# Substitutions in a minibinder against a bacterial glyoxalase-family protein

The target was a bacterial glyoxalase/bleomycin resistance protein/dioxygenase.

Target sequence, possibly a single domain: MSARGLVHHIDLTVGDLARSRAFYERVLGFLGYRRSADDDNGSDWDRIGEPFHSIGILKARGDGAARTHDRYSPGLHHLAWTSDSREDVDRLYALLLEIGATILDAPADYPRYGPTYYAVFFADPDGLKLEYVHGATASER

Starting minibinder sequence: MTLMEKLNELMARYDEYIAKVKAGELTPEEEKEADALRKEIEATLKAIRKEKGGETDPEYMEKLYGVVARFKEFREGLAAQ

Predicted structure:
Amino acid sequence: MSARGLVHHIDLTVGDLARSRAFYERVLGFLGYRRSADDDNGSDWDRIGEPFHSIGILKARGDGAARTHDRYSPGLHHLAWTSDSREDVDRLYALLLEIGATILDAPADYPRYGPTYYAVFFADPDGLKLEYVHGATASER
Amino acid sequence: MTLMEKLNELMARYDEYIAKVKAGELTPEEEKEADALRKEIEATLKAIRKEKGGETDPEYMEKLYGVVARFKEFREGLAAQ
Repeated sequence: MSARGLVHHIDLTVGDLARSRAFYERVLGFLGYRRSADDDNGSDWDRIGEPFHSIGILKARGDGAARTHDRYSPGLHHLAWTSDSREDVDRLYALLLEIGATILDAPADYPRYGPTYYAVFFADPDGLKLEYVHGATASER
Repeated sequence: MTLMEKLNELMARYDEYIAKVKAGELTPEEEKEADALRKEIEATLKAIRKEKGGETDPEYMEKLYGVVARFKEFREGLAAQ
């Protein structure tokens, strides 16, 4: 399958780099990423494979450093990763509890989105909504 | 009482809802009660973690996995009901 048009990377601006680095190390590590870059302004995690992609975080600047994420302002509403199984959604939930992450919604079925849609919703340290989903169909949102 | 003792009490209460849902006897009101109790359990785990300075230990991890297992059991019972 061609990689044409697949997301190559996403960079997220974060308010506290150390706090977010610790959070994303645990979560992205669980999801199969490995940290590939690290400096005073940010970090990157790569998911090696076909296709390759990466997620980075960058330190906020100026007045932006005091803001938290507002998904009802124009911008990124939330980010979701695909899970292999319902059990793997539950395992991320256990990790989220272990690291003291903000749980928005514990693992549950969402038949409104599809008959097999199973997901956990959580937030990063800046309040960005995140999702781990199993059984989503291609057209569900 | 300690936060750990509170957690144990909340988990015992949650087990009553698990028994009801497995028996097919859970009402819509009781489902809302179980959901509220789940949130209280999550908050208590977070408070215990904060009390420990953000660190975890074998007792905390054992409780955490027990909590996750209970929530899964309830959810499965609800889907079968």

All structures and effects reported here were computationally predicted rather than measured.

## The contact faces of binder helices 2 and 3

The E42W+R49V variant was predicted to perform far worse than its parent, the starting design. In binder helix 2, Glu42 had hydrogen-bonded to target Tyr93, and Arg49 to the backbone of target Glu98 and Ile99. The variant could not be placed reliably, perhaps because hydrophobic side chains could not reproduce these bonds.

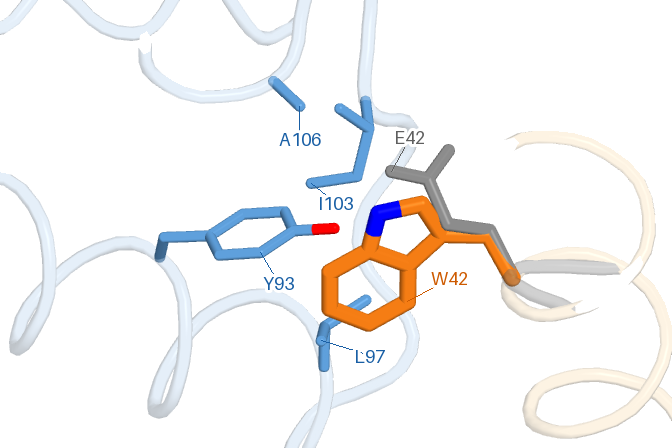
E42W overlaid on the parent pose, with the old side chain gray, the new one orange, and target Tyr93, Leu97, Ile103 and Ala106 blue. In every panel, a dashed line is a polar contact in that particular model; the description keeps to bonds found in a majority of the models.

With L64F+F71Y, the modelled grip on the target loosened greatly, leaving no dependable pose. In binder helix 3, Leu64 had rested against target Ala94, Leu97 and Glu98, and Phe71 against target Tyr93. Either the larger ring at 64 or the added hydroxyl at 71 may have crowded the target helix.

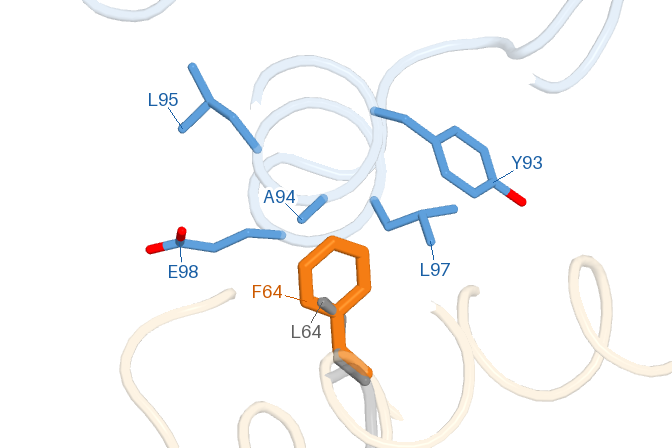
L64F overlaid on the parent pose, near target Ala94, Leu97 and Glu98.

After Y60I+R75Y, the interface was predicted to be much less stable, and its geometry was uncertain. Binder Tyr60 had hydrogen-bonded to the backbone of target Leu97, while binder Arg75 had formed a salt bridge with target Asp90 and a hydrogen bond with target Tyr118. The substitutions removed the hydroxyl and the charged group behind those contacts.

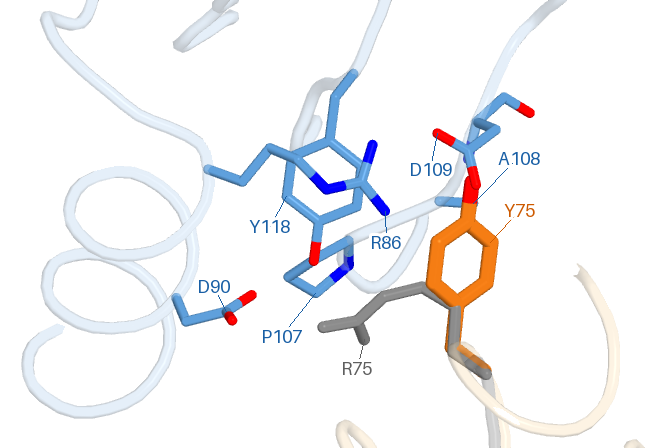
R75Y overlaid on the parent pose, near target Arg86, Asp90 and Tyr118.

The K46E+V68F form fared far worse than the parent in the prediction. Binder Lys46 had only grazed target Gly100 and Thr102, whereas binder Val68 had sat against target Tyr93 and Ala94. Phenylalanine may have been too large for that space, though no reliable pose was available to confirm this.

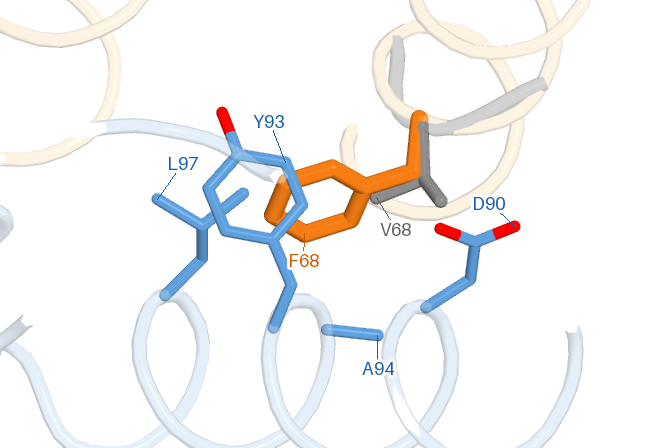
V68F overlaid on the parent pose, near target Tyr93, Ala94 and Leu97.

The computed grip of L45V+Y65W weakened sharply, and no clear binding mode emerged. Binder Leu45 and Tyr65 had made only glancing contact with target Leu97 and Ala94, respectively, which did not explain so large a loss.

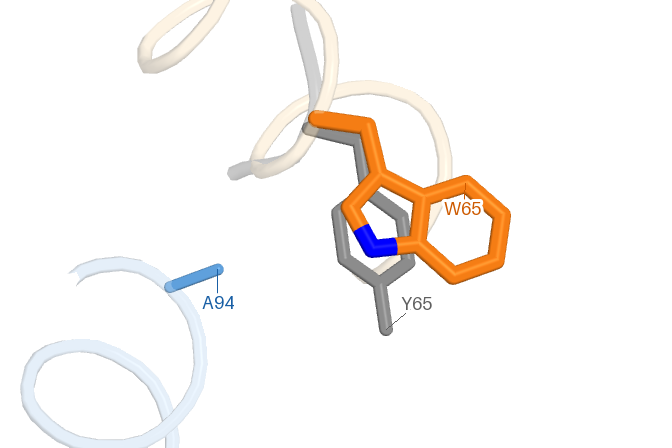
Y65W beside target Ala94.

## The binder loops and the helical face

After L26A+E55K, the interface was predicted to be more stable, and this variant became the parent. Both positions lay in binder loops, without persistent target contact before or after. Elsewhere, binder Arg75 gained a hydrogen bond to the backbone of target Pro107. The benefit was presumably indirect and could not be assigned to either substitution.

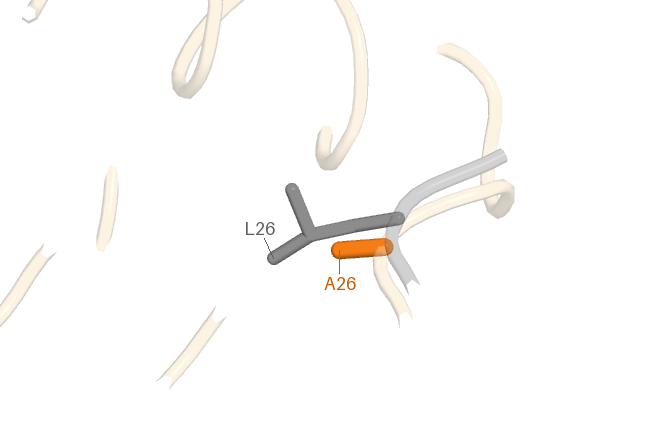
L26A, with no target residue near enough to be drawn.

E42W+Y65I was predicted to perform far worse than the new parent and could not be positioned with confidence. In that parent, binder Glu42 bonded to target Tyr93 and lay against target Ile103, while binder Tyr65 rested on target Ala94. Both variants containing Trp42 had fared badly, suggesting a poor fit for the bulky ring, although neither isolated it.

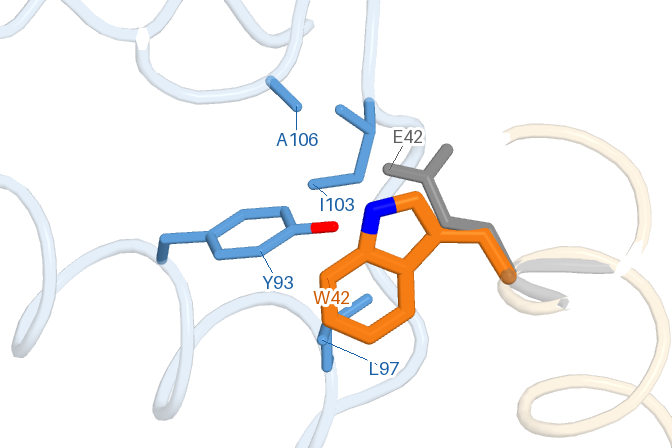
E42W overlaid on the parent pose, near target Tyr93, Ile103 and Ala106.

With L64K+K72N, the predicted hold on the target loosened severely, and the pose was unresolved. Binder Lys72 in helix 3 had only brushed target Asp90. The likelier cost was placing a charge where binder Leu64 had covered target Ala94 and Leu97, even with the acidic target Glu98 nearby.

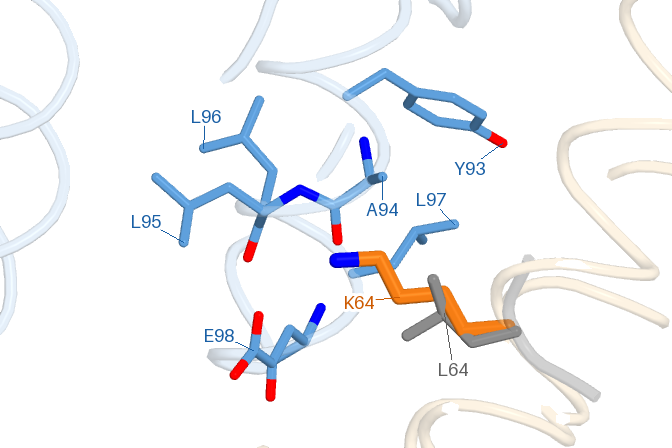
L64K overlaid on the parent pose, near target Ala94, Leu97 and Glu98.

The modelled interface after M61R+V68L was less stable. In binder helix 3, Met61 had leaned on target Glu98, but Arg61 made no lasting contact despite its complementary charge. Binder Leu68 still met target Tyr93 and Ala94, yet binder Leu64 and Tyr65 lost their packing on Ala94, and binder Arg75 lost its bond to target Pro107. The longer side chain at 68 may have nudged the helices apart.

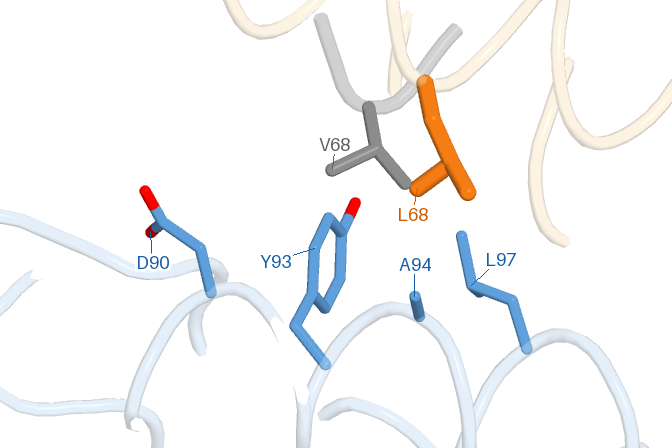
V68L beside target Asp90, Tyr93, Ala94 and Leu97.

## Around target Leu97 and Glu98

The M11I+L64M form was predicted to outperform the parent, and both substitutions were carried forward. Position 11 in binder helix 1 had no sustained target contact with either side chain. Binder Met64 covered target Ala94, Leu97 and Glu98, as leucine had. Flexible, unbranched methionine may have fitted this surface better, but a contribution from Ile11 could not be excluded.

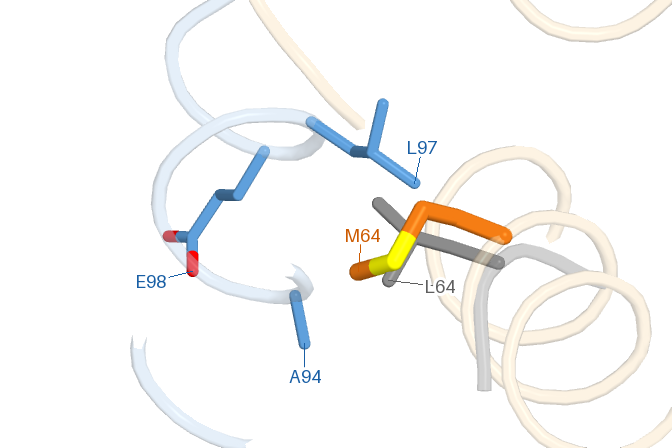
L64M beside target Ala94, Leu97 and Glu98.

T56P tightened the computed grip, and this variant became the parent. The binder loop residue only skimmed target Glu98, whether threonine or proline, so its contacts did not explain the gain. Proline restricts backbone motion and may have steadied the loop leading into helix 3.

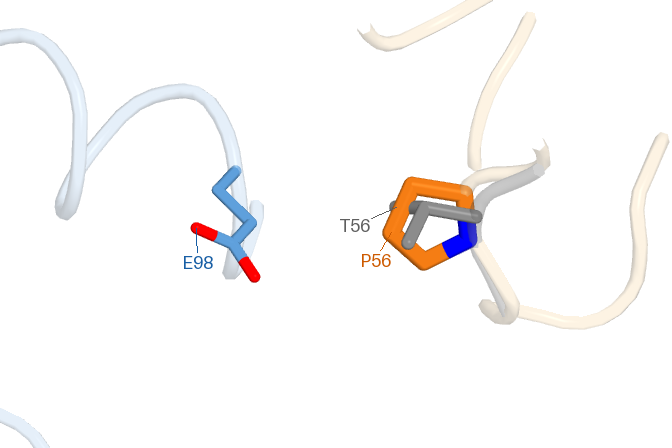
T56P beside target Glu98.

After M61E+M64L, the interface was expected to be far less stable. Binder Glu61 put a negative charge next to target Glu98, where methionine had packed, and binder Lys46 lost a hydrogen bond that it made to target Thr102 in the parent. The restored Leu64 kept the same partners as Met64. Charge repulsion was a plausible cause, although the reversion may also have contributed.

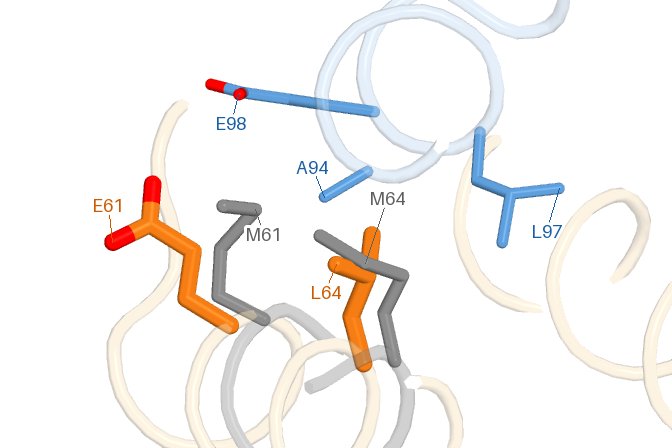
M61E+M64L beside target Ala94, Leu97 and Glu98.

Y60F performed about on a par with the parent in the prediction and was not retained. Without its hydroxyl, binder residue 60 lost the hydrogen bond to the backbone of target Leu97 and only lightly touched target Leu97 and Glu98. That bond therefore appeared dispensable, at least with an aromatic ring in place.

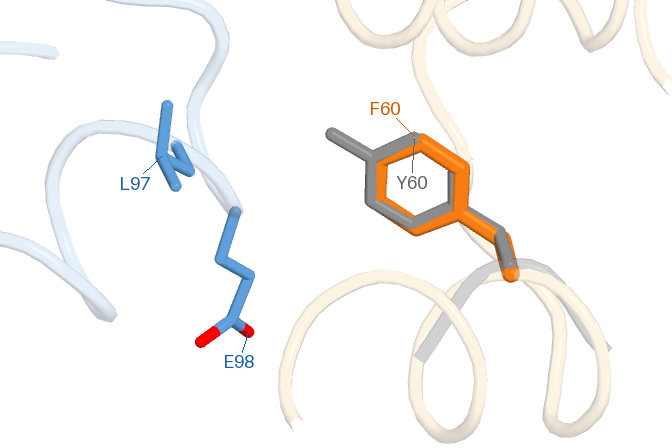
Y60F beside target Leu97 and Glu98.

The modelled grip of E42L+P56K slackened greatly, with no trustworthy placement on the target. Leucine could not replace the hydrogen bond from binder Glu42 to target Tyr93, and lysine removed the favorable loop proline. Either loss could have been responsible.

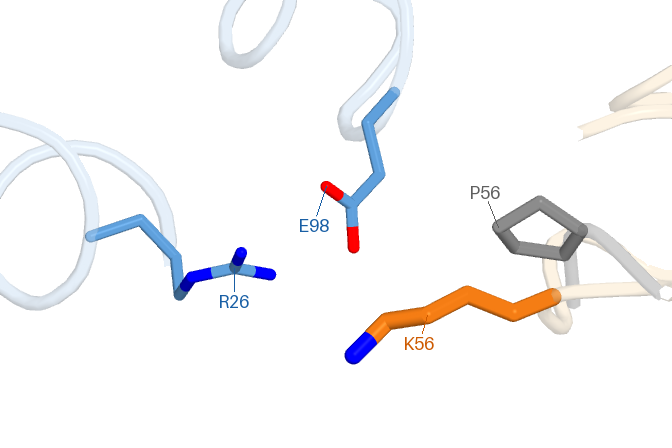
P56K overlaid on the parent pose, near target Arg26 and Glu98.

Y60L+M64K left the predicted interface much less stable and poorly defined. The binder lost the aromatic side chain that had bonded to target Leu97, and a charge replaced the methionine lying over target Ala94, Leu97 and Glu98. As with the earlier Lys64 variant, the cost of burying that charge was a possible explanation.

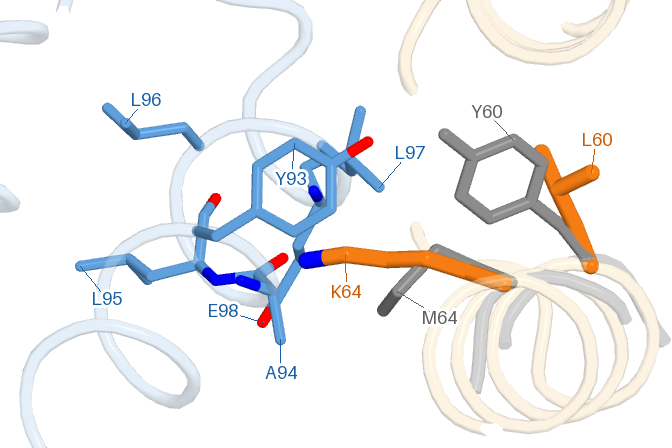
Y60L+M64K overlaid on the parent pose, near target Ala94, Leu97 and Glu98.

The Y60W+M64R form was computed to perform far worse than the parent and lacked a credible pose. Binder position 60 stayed aromatic but grew, while position 64 again brought a charge to target Ala94 and Leu97. This was consistent with a need for nonpolar packing at 64, although tryptophan may also have interfered.

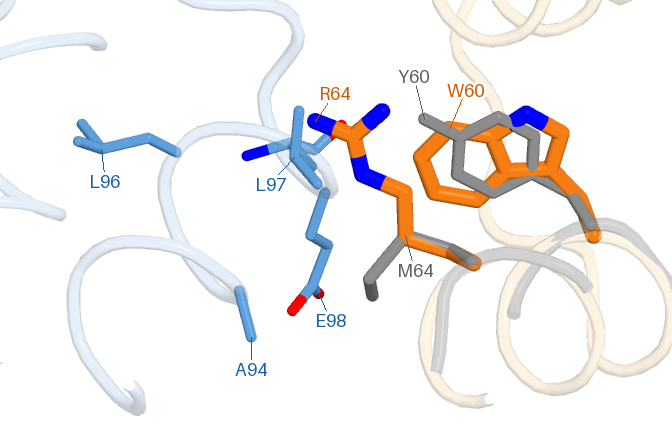
Y60W+M64R overlaid on the parent pose, near target Ala94, Leu97 and Glu98.

## Around target Asp90 and Tyr118

With F71V+R75W, the predicted grip loosened. Binder Val71 still contacted target Tyr93. Binder Trp75 lay against target Ala108, Asp109 and Tyr118 and hydrogen-bonded to Asp109. It no longer placed a like charge near target Arg86, but gave up arginine's salt bridge to target Asp90 and its bonds to target Pro107 and Tyr118. Binder Lys72 now paired with Asp90, and binder Leu45 settled against target Leu97. These gains apparently did not offset the loss of the arginine, the phenyl ring or both.

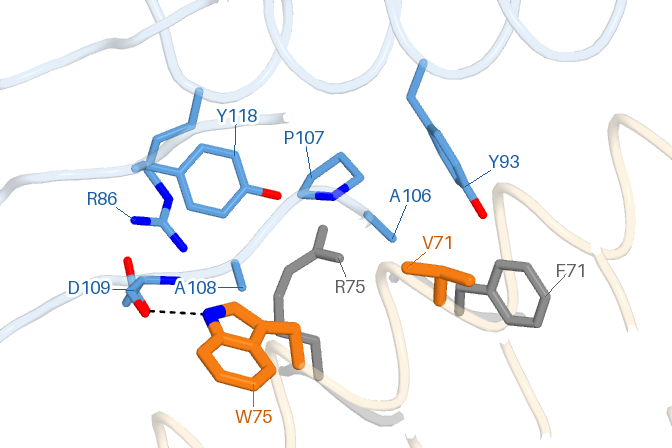
F71V+R75W beside target Tyr93, Ala108, Asp109 and Tyr118.

After K72D+R75Y, the computed interface was far less stable, and no reliable arrangement was found. The binder lost the polar network of Arg75 and gained an acid at position 72, near target Asp90. Attraction to that aspartate may thus have turned into repulsion.

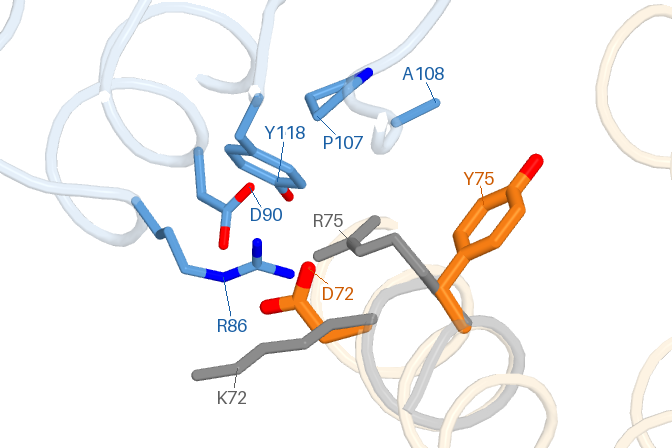
K72D+R75Y overlaid on the parent pose, near target Arg86, Asp90, Pro107 and Tyr118.

## The interface as a whole

The best design carried M11I+L26A+E55K+T56P+L64M. It was predicted to perform far better than the starting design, and its interface was modelled with confidence.

Final sequence: MTLMEKLNELIARYDEYIAKVKAGEATPEEEKEADALRKEIEATLKAIRKEKGGKPDPEYMEKMYGVVARFKEFREGLAAQ

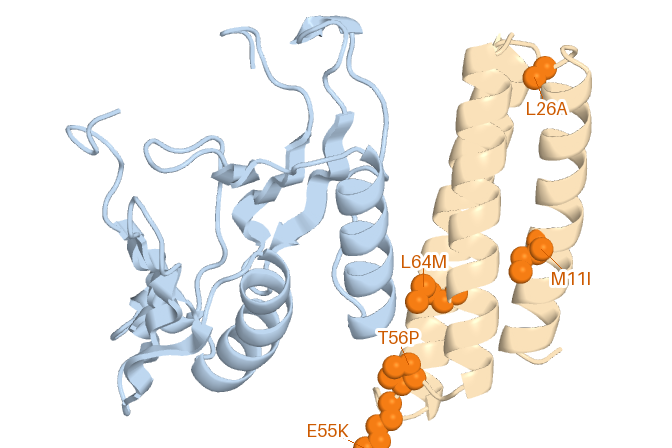
The final complex, with the target pale blue, the binder pale orange and the substituted side chains as orange spheres.

The predictions favored a nonpolar face on binder helix 3 against target Tyr93, Ala94, Leu97 and Glu98. It comprised methionine at 61 and 64, a compact valine at 68, and aromatic rings at 65 and 71. Nearby, position 60 accepted either tyrosine or phenylalanine.

Polar side chains flanked this face. Binder Glu42 bonded to target Tyr93, Lys46 to target Thr102, and Arg49 to the backbone of target Glu98 and Ile99, while binder Arg38 lay against target Ala106. Binder Arg75 engaged target Asp90, Pro107 and Tyr118. Most retained substitutions lay outside this contact surface, and only the loop proline at 56 was shown to help on its own.

The predictions disfavored charged or aromatic residues at binder position 64, larger residues at 68, hydrophobic replacements for Glu42 or Arg49, aromatic replacements for Arg75, and acids facing target Asp90 or Glu98. Because these were tested in paired substitutions, each remained an inference.